Designing an antibody Fv against a bacterial cytochrome c

The target is a cytochrome c from Alphaproteobacteria. The site spans several helices and neighbouring loops, and offers both nonpolar and charged side chains.

Target sequence: MIRWLFAAALLSAIAPPASAEWTKNQRVRFVGSCIEGCQATPNLSGPGKAACPTACNCLADQGEKTMTPADFEEADKAAAKDKMTPKMDELAKHFPACARQALGR

Starting binder: VH: EVQLVESGGGLVQPGGSLRLSCAASGYTFTDYYMHWVRQAPGKGLEWVGMIDPEDGETRFNPNFKDRFTISADTSKNTAYLQMNSLRAEDTAVYYCATPLDFGVSLSYWGQGTLVTVSS VL: DIQMTQSPSSLSASVGDRVTITCKSSQSIKTGFLGYNLLAWYQQKPGKAPKLLIYWASNLESGVPSRFSGSGSGTDFTLTISSLQPEDFATYYCQQTFSSLLTFGQGTKVEIK

Backbone model:
Amino acid sequence: MIRWLFAAALLSAIAPPASAEWTKNQRVRFVGSCIEGCQATPNLSGPGKAACPTACNCLADQGEKTMTPADFEEADKAAAKDKMTPKMDELAKHFPACARQALGR
Amino acid sequence: EVQLVESGGGLVQPGGSLRLSCAASGYTFTDYYMHWVRQAPGKGLEWVGMIDPEDGETRFNPNFKDRFTISADTSKNTAYLQMNSLRAEDTAVYYCATPLDFGVSLSYWGQGTLVTVSS
Amino acid sequence: DIQMTQSPSSLSASVGDRVTITCKSSQSIKTGFLGYNLLAWYQQKPGKAPKLLIYWASNLESGVPSRFSGSGSGTDFTLTISSLQPEDFATYYCQQTFSSLLTFGQGTKVEIK
Repeated sequence: MIRWLFAAALLSAIAPPASAEWTKNQRVRFVGSCIEGCQATPNLSGPGKAACPTACNCLADQGEKTMTPADFEEADKAAAKDKMTPKMDELAKHFPACARQALGR
Repeated sequence: EVQLVESGGGLVQPGGSLRLSCAASGYTFTDYYMHWVRQAPGKGLEWVGMIDPEDGETRFNPNFKDRFTISADTSKNTAYLQMNSLRAEDTAVYYCATPLDFGVSLSYWGQGTLVTVSS
Repeated sequence: DIQMTQSPSSLSASVGDRVTITCKSSQSIKTGFLGYNLLAWYQQKPGKAPKLLIYWASNLESGVPSRFSGSGSGTDFTLTISSLQPEDFATYYCQQTFSSLLTFGQGTKVEIK
């Protein structure tokens, strides 16, 4: 008695996707919140406020190197309770350098 | 190269007036606050006030608000500190400084100009 | 008004020593957003204008030697010189830029023994 066996060749054709980057929605949410907070910095000049989008994209680029999409969602949930995760706290340390670079000095 | 150059210091009698100038170059003058900071002989740094050269808005240390005014001439890239009703305790080196960063840290300073208030 | 209090007012140290200077603010100068601190450190040598060393509590200004570091958050801040050099003889000031009235600490004079 011979059974028909179907063999799927899916394993040989599929590479796992790269998964380090945030989703577009995650990045938009991060950058939007970052710009709002950046522009609220005490004693910030008009040029400083105008530089916030560039500084925040710099920080988002760094965040995508050090935080997975899951890390981002964990940090976002913590932020709703006025808390920071360790990974977000470490990311935040890059913001002063990003702000300096955004002014082109 | 960013440069800030103070001028107008000198000897003045008590009750007199003096106008200091801060000529700025090497950056866009209207983009950043200009600060005045003073230092009495052998003493620490004291913030006098600042101006936004774009719209002329000023802030002062309350100790000076009634006697000192700050202005700017954007056509000359120059800030001014007008000091009136001078007292002996106003004897100090006066610096101008600008943050040139997010508007918070004083990255660039002039050389200072000495004001001596004495009979 | 935010008062800035430095300790010590002066110190004497030898070349190669680790030097620590503290600065305390009368209230928090930490932003709500990302928690960065609006504190600067300046070095001033006799007869010279102050020089920015550290911005936002812990970030080295360009051209500042790596033996200088800043730390702290909220109200308590520290400037550290890991190995004192002869050129570090100076007075050091902290400054907050959080309030509409900017204030300096009273200064800390570092003298070479």

All structures and binding effects here are computed, not measured, and may be mistaken. Numbering is sequential along each chain. Binder residues are marked VH or VL; unmarked residues are the target's. Each variant is compared with the parent sequence, the best design up to that point.

VL Leu102 only grazes target Asn43. In what direction, if any, would threonine in its place move predicted binding?

Result: Downward. The variant has no reliable pose, and so faint an original contact does not explain the loss.

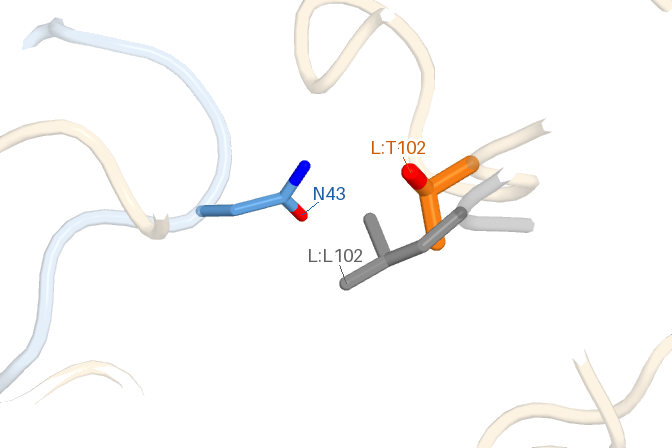
Threonine in place of VL Leu102 near Asn43, with the old side chain gray, the new one orange and target residues blue. Only one of the repeated predictions is pictured each time, with dashes for its possible hydrogen bonds; the description keeps to bonds found in a majority of the models.

VH Phe102 sits among Cys38, Leu44, Gly48, Ala51, Cys52, Ala99 and Leu103, while VL Asn59 rests on Pro96. Is serine in place of VH Phe102, with tryptophan in place of VL Asn59, expected to increase affinity?

Result: No; a large decrease is expected, and the pose is uncertain. Serine probably leaves a nonpolar pocket empty, though the bulky tryptophan may contribute.

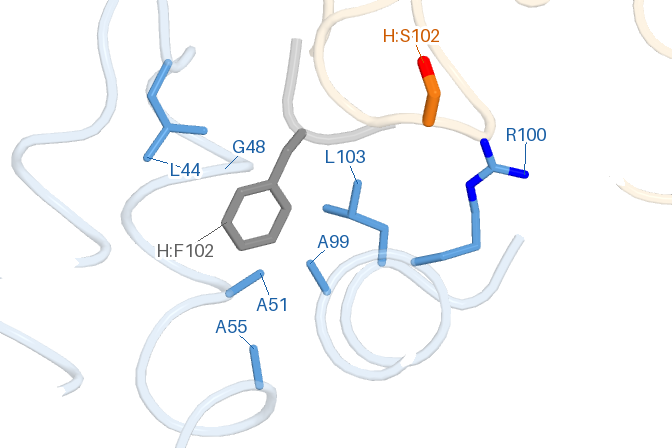
Serine in place of VH Phe102, laid onto the earlier pose, with Leu44, Ala99 and Leu103.

VH Asp31 touches Pro47, and VL Phe33 covers Cys34, Gly37, Cys38 and Phe95. Are phenylalanine in place of VH Asp31 and proline in place of VL Phe33 favourable together?

Result: No, they are predicted to be unfavourable. The phenylalanine still meets Pro47, but the proline reaches only Gly37. Lost aromatic packing is a plausible cause.

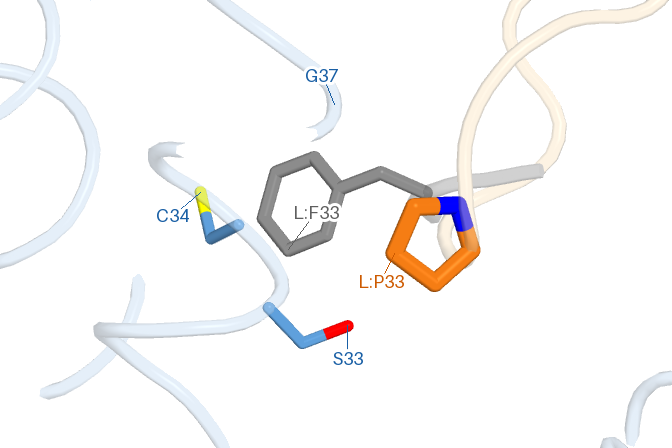
Proline in place of VL Phe33 near Ser33, Cys34 and Gly37, with the old binder laid onto the new pose.

VL Tyr55, a framework residue, lies against Arg100. If the parent sequence acquires glutamine there, which way does predicted binding move?

Result: Probably nowhere. Glutamine hardly reaches Arg100 and VL Trp56 loses Ala99, suggesting that these contacts matter little in this parent.

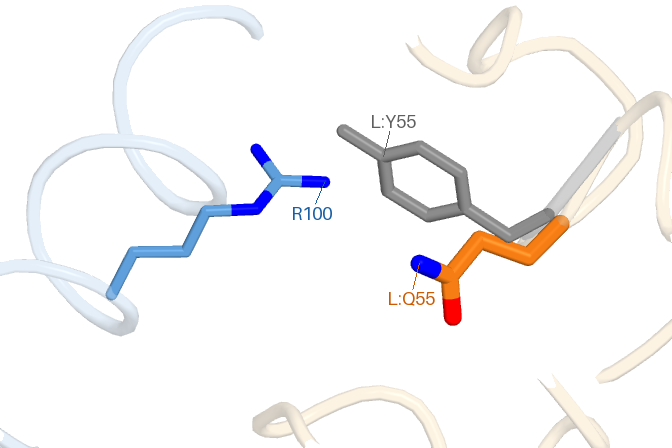
Glutamine in place of VL Tyr55 beside Arg100, with the old binder laid onto the new pose.

VH Asp101 forms a salt bridge with Arg100, and VL Leu102 skims Asn43. Where would methionine in place of both move predicted binding?

Result: Downward, with no dependable pose. Methionine cannot pair with arginine's charge, but VL position 102 has already proved sensitive, so either mutation could be responsible.

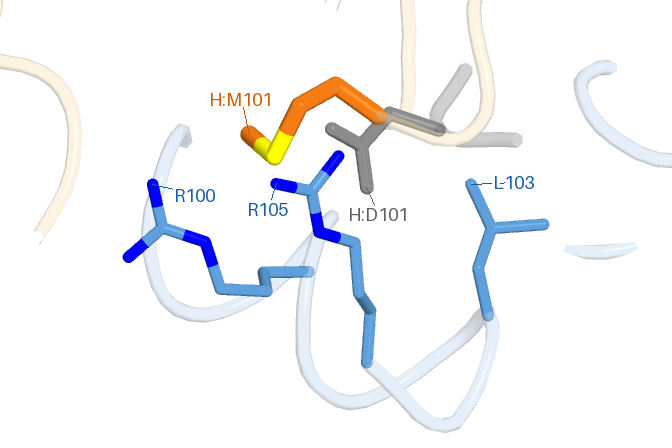
Methionine in place of VH Asp101, with Arg100, Leu103 and Arg105.

VH Phe102 fills its pocket, and VL Tyr55 contacts Arg100. Is glutamine in place of VH Phe102, with phenylalanine in place of VL Tyr55, expected to increase affinity?

Result: No; a decrease is expected. The pose is unresolved, but a polar amide in a nonpolar pocket seems the likelier culprit.

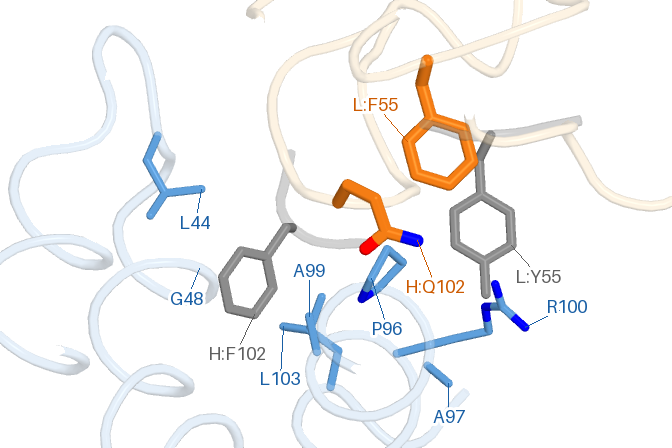
Glutamine in place of VH Phe102 and phenylalanine in place of VL Tyr55, with Leu44, Pro96, Arg100 and Leu103.

VL Tyr36 hydrogen-bonds to Thr41 and leans on Phe95, while VL Phe98 brushes Pro42 and Asn43. Is asparagine in place of VL Tyr36, with tyrosine in place of VL Phe98, a favourable change?

Result: No, the prediction is unfavourable and the placement uncertain. Asparagine may be too short to do both of tyrosine's jobs.

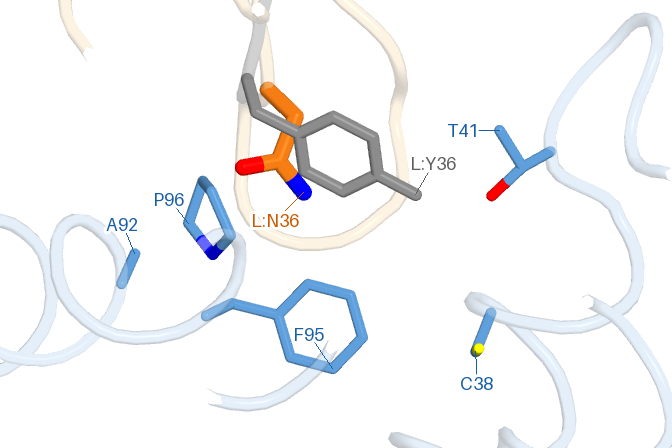
Asparagine in place of VL Tyr36, with Thr41 and Phe95.

VH Leu100 scarcely meets Arg105, and VL Tyr55 rests on Arg100. With glutamate in place of VH Leu100 and phenylalanine in place of VL Tyr55, which way does predicted binding move?

Result: Upward, and this variant becomes the parent sequence. Glutamate lies against Arg100 and Arg105, while phenylalanine keeps the Arg100 contact. VH Tyr27 and VH Pro99 also engage Arg105, and VH Tyr32 reaches Leu103. An acid plausibly suits this positive patch, although neither mutation is tested alone.

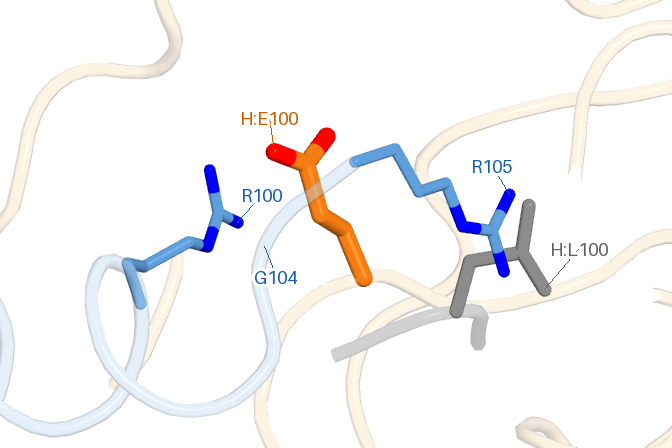
Glutamate in place of VH Leu100, with Arg100, Gly104 and Arg105.

VH Glu100 now touches both arginines, and VL Phe98 sits on Pro42. In what direction would isoleucine in place of VH Glu100 and lysine in place of VL Phe98 move predicted binding?

Result: Downward. Isoleucine holds Arg105, adding a backbone hydrogen bond, but loses Arg100; lysine barely reaches Pro42. VH Tyr27 and VH Tyr32 also lose packing against Arg105. Removing the acid and the ring may both cost something.

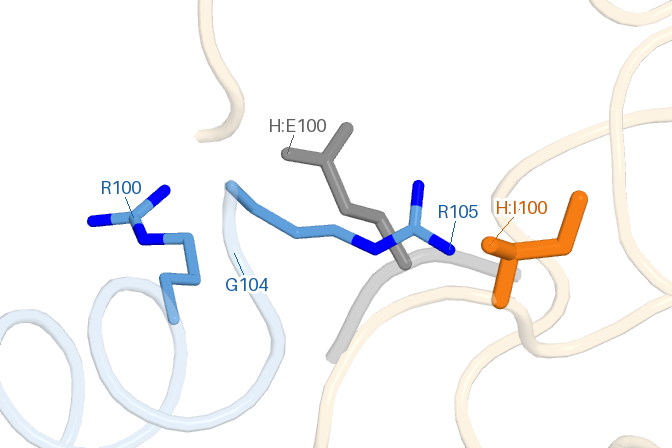
Isoleucine in place of VH Glu100, with Arg100, Gly104 and Arg105.

VH Thr30 grazes Pro47, and VH Val104 packs against Asn43. Is aspartate in place of VH Thr30, with asparagine in place of VH Val104, expected to increase affinity?

Result: Yes, a large increase is expected, and both mutations join the parent sequence. Aspartate stays peripheral, while asparagine hydrogen-bonds to the backbone of Asn43, and VH Phe102 gains Ala51 and Ala55. Satisfying an exposed loop backbone may explain the gain, but the credit cannot be divided.

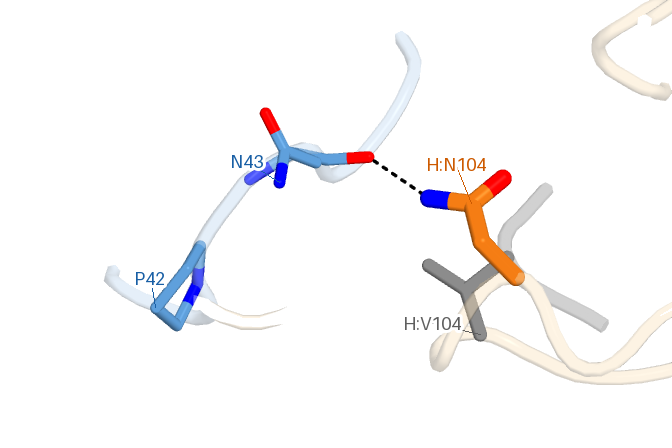
Asparagine in place of VH Val104, with Pro42 and Asn43.

VL Phe55 contacts Pro96 and Arg100, and VL Phe98 contacts Pro42. Are tyrosine in place of VL Phe55 and leucine in place of VL Phe98 favourable together?

Result: No, they are predicted to be unfavourable. Tyrosine keeps only Arg100. Leucine still meets Pro42, but VL Leu38 no longer does. Looser packing on these prolines may be responsible.

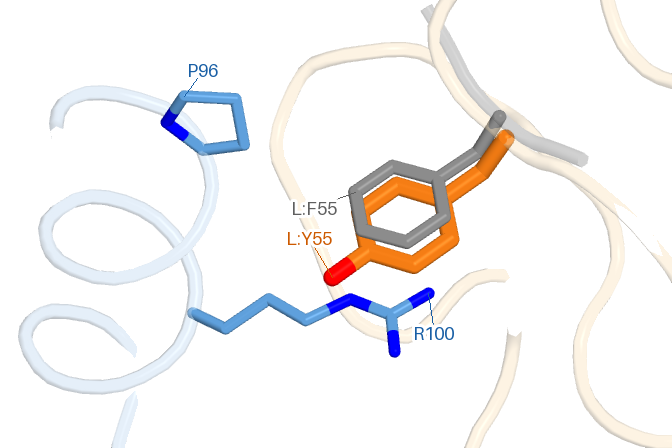
Tyrosine in place of VL Phe55, with Pro96 and Arg100.

VH Tyr33 touches Ser45, and the pocket around VH Phe102 now includes Ala55 and Phe95. If the parent sequence acquires leucine in place of both, which way does predicted binding move?

Result: Downward, most likely. The Ser45 contact survives, but VH Leu102 misses Cys38, Ala51, Ala55 and Phe95. Being nonpolar is apparently not enough; size and shape seem to count too.

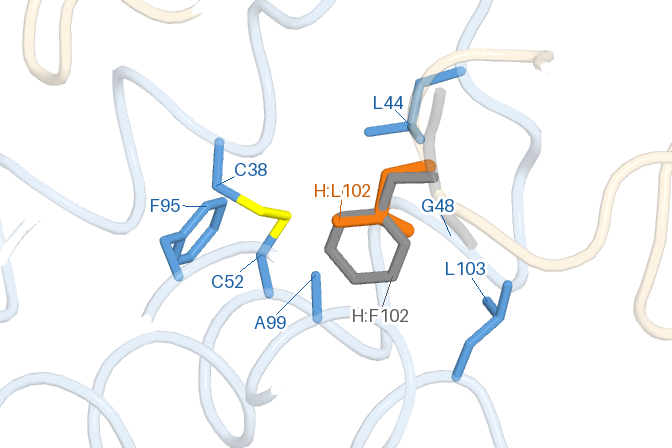
Leucine in place of VH Phe102, with Cys38, Leu44, Phe95 and Leu103.

VH Asp52 hydrogen-bonds to the backbone of Gly46. Where would tyrosine in its place move predicted binding?

Result: Downward. Tyrosine packs against Ser45 and Pro47, but the hydrogen bond disappears and VH Glu54 loses Pro47. This spot appears to prefer a compact acceptor to a large ring.

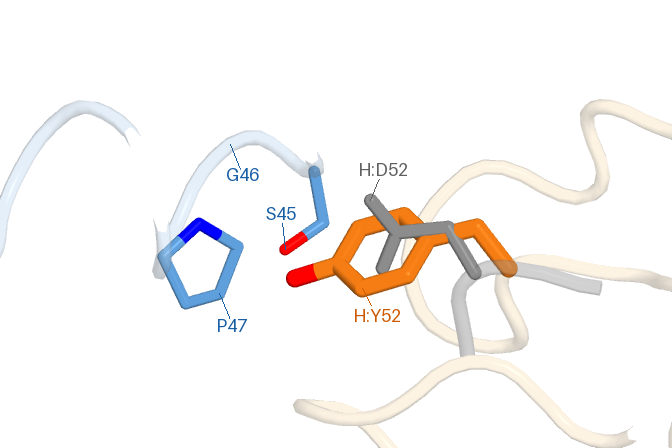
Tyrosine in place of VH Asp52, with Ser45, Gly46 and Pro47.

VL Leu34 lies against Leu59, Ala92 and Phe95. Is proline in its place expected to increase affinity?

Result: Yes, an increase is expected, and the parent sequence takes this mutation. Proline keeps Leu59 and Phe95, while neighbouring VL Phe33 leaves Gly37, Cys38 and Phe95 and gains Phe30. Proline may stiffen the loop in a useful shape, since the contacts alone show no obvious advantage.

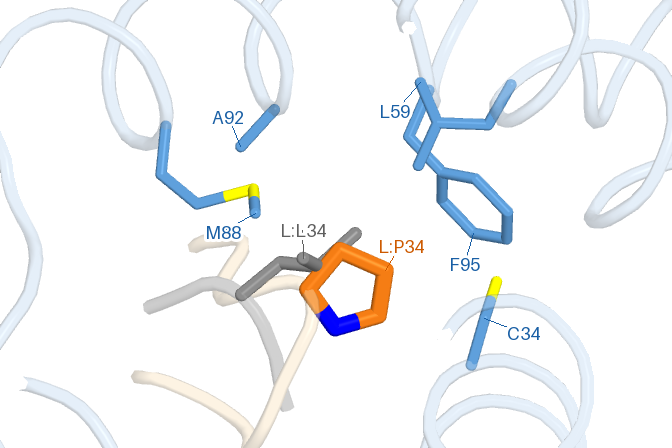
Proline in place of VL Leu34, with Leu59, Ala92 and Phe95.

VH Phe102 occupies its pocket, and VH Tyr108 rests on Arg105. Is valine in place of VH Phe102, with glutamate in place of VH Tyr108, a favourable change?

Result: No, it is predicted to be strongly unfavourable. Valine reaches only Gly48, Ala99 and Leu103, and glutamate finds no lasting partner despite its charge. VH Tyr32 also releases Leu103. An underfilled pocket probably combines with a weaker hold on the target's C-terminus.

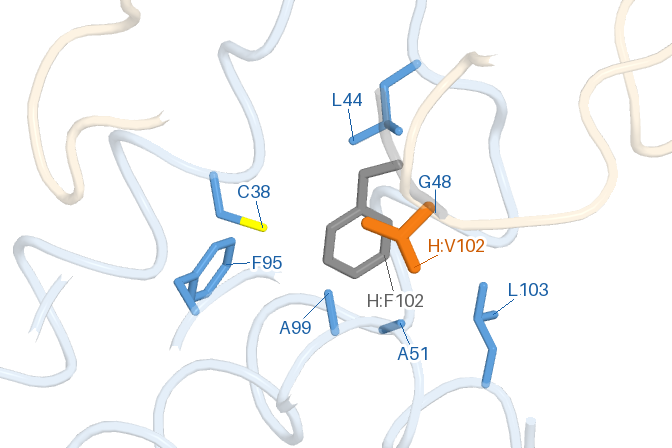
Valine in place of VH Phe102, with Leu44, Gly48, Ala99 and Leu103.

VH Tyr32 packs against and hydrogen-bonds to Leu103 and Arg105, while VL Leu38 touches Pro42. With asparagine in place of VH Tyr32 and methionine in place of VL Leu38, which way does predicted binding move?

Result: Downward. Methionine adds Thr41, but asparagine only skims the target, and VH Thr98 and VH Tyr108 lose Arg105. The tyrosine probably helps organize this network.

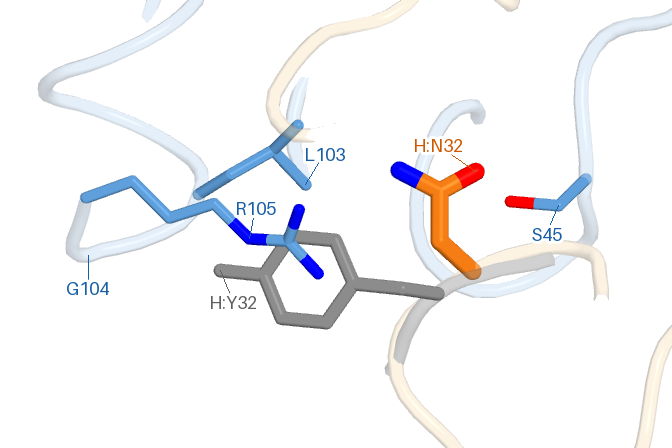
Asparagine in place of VH Tyr32, with Ser45, Leu103 and Arg105.

The best design overall carries VH Asp30, VH Glu100, VH Asn104, VL Pro34 and VL Phe55. It is predicted to bind far better than the starting binder, with a confidently modelled interface.

Final binder: VH: EVQLVESGGGLVQPGGSLRLSCAASGYTFDDYYMHWVRQAPGKGLEWVGMIDPEDGETRFNPNFKDRFTISADTSKNTAYLQMNSLRAEDTAVYYCATPEDFGNSLSYWGQGTLVTVSS VL: DIQMTQSPSSLSASVGDRVTITCKSSQSIKTGFPGYNLLAWYQQKPGKAPKLLIFWASNLESGVPSRFSGSGSGTDFTLTISSLQPEDFATYYCQQTFSSLLTFGQGTKVEIK

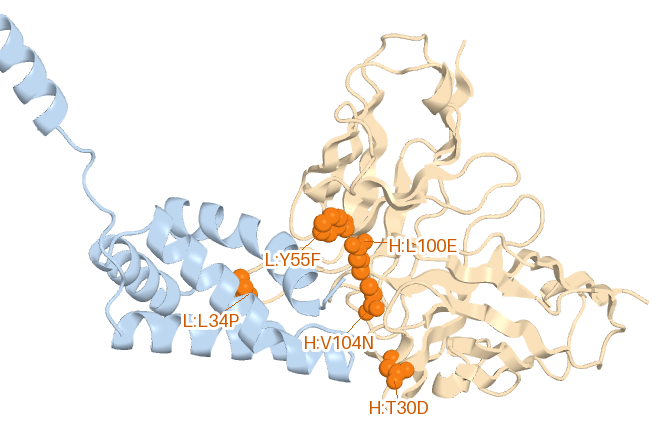
The whole final complex, with the target pale blue, the binder pale orange and side chains that differ from the start as orange spheres.

The predictions favor phenylalanine at VH 102, filling the pocket lined by Leu44, Ala51, Ala99 and Leu103. Every variant with a smaller or polar residue there fares worse, though each carries a second mutation. Around Arg100 and Arg105, they favor acids at VH 100 and 101, both salt-bridged to Arg100 in the final model, and tyrosines at VH 32 and 108.

Along the loop from Thr41 to Gly46, the models favor well-placed hydrogen-bonding groups: VL Tyr36, VH Asn104 and VH Asp52. Nearby nonpolar surfaces appear to suit rings at VL 33, 55 and 98, and proline at VL 34. The predictions argue against shrinking the aromatic anchors, trading a backbone hydrogen bond for bulk, or assuming that a marginal contact such as VL Leu102 is free to change.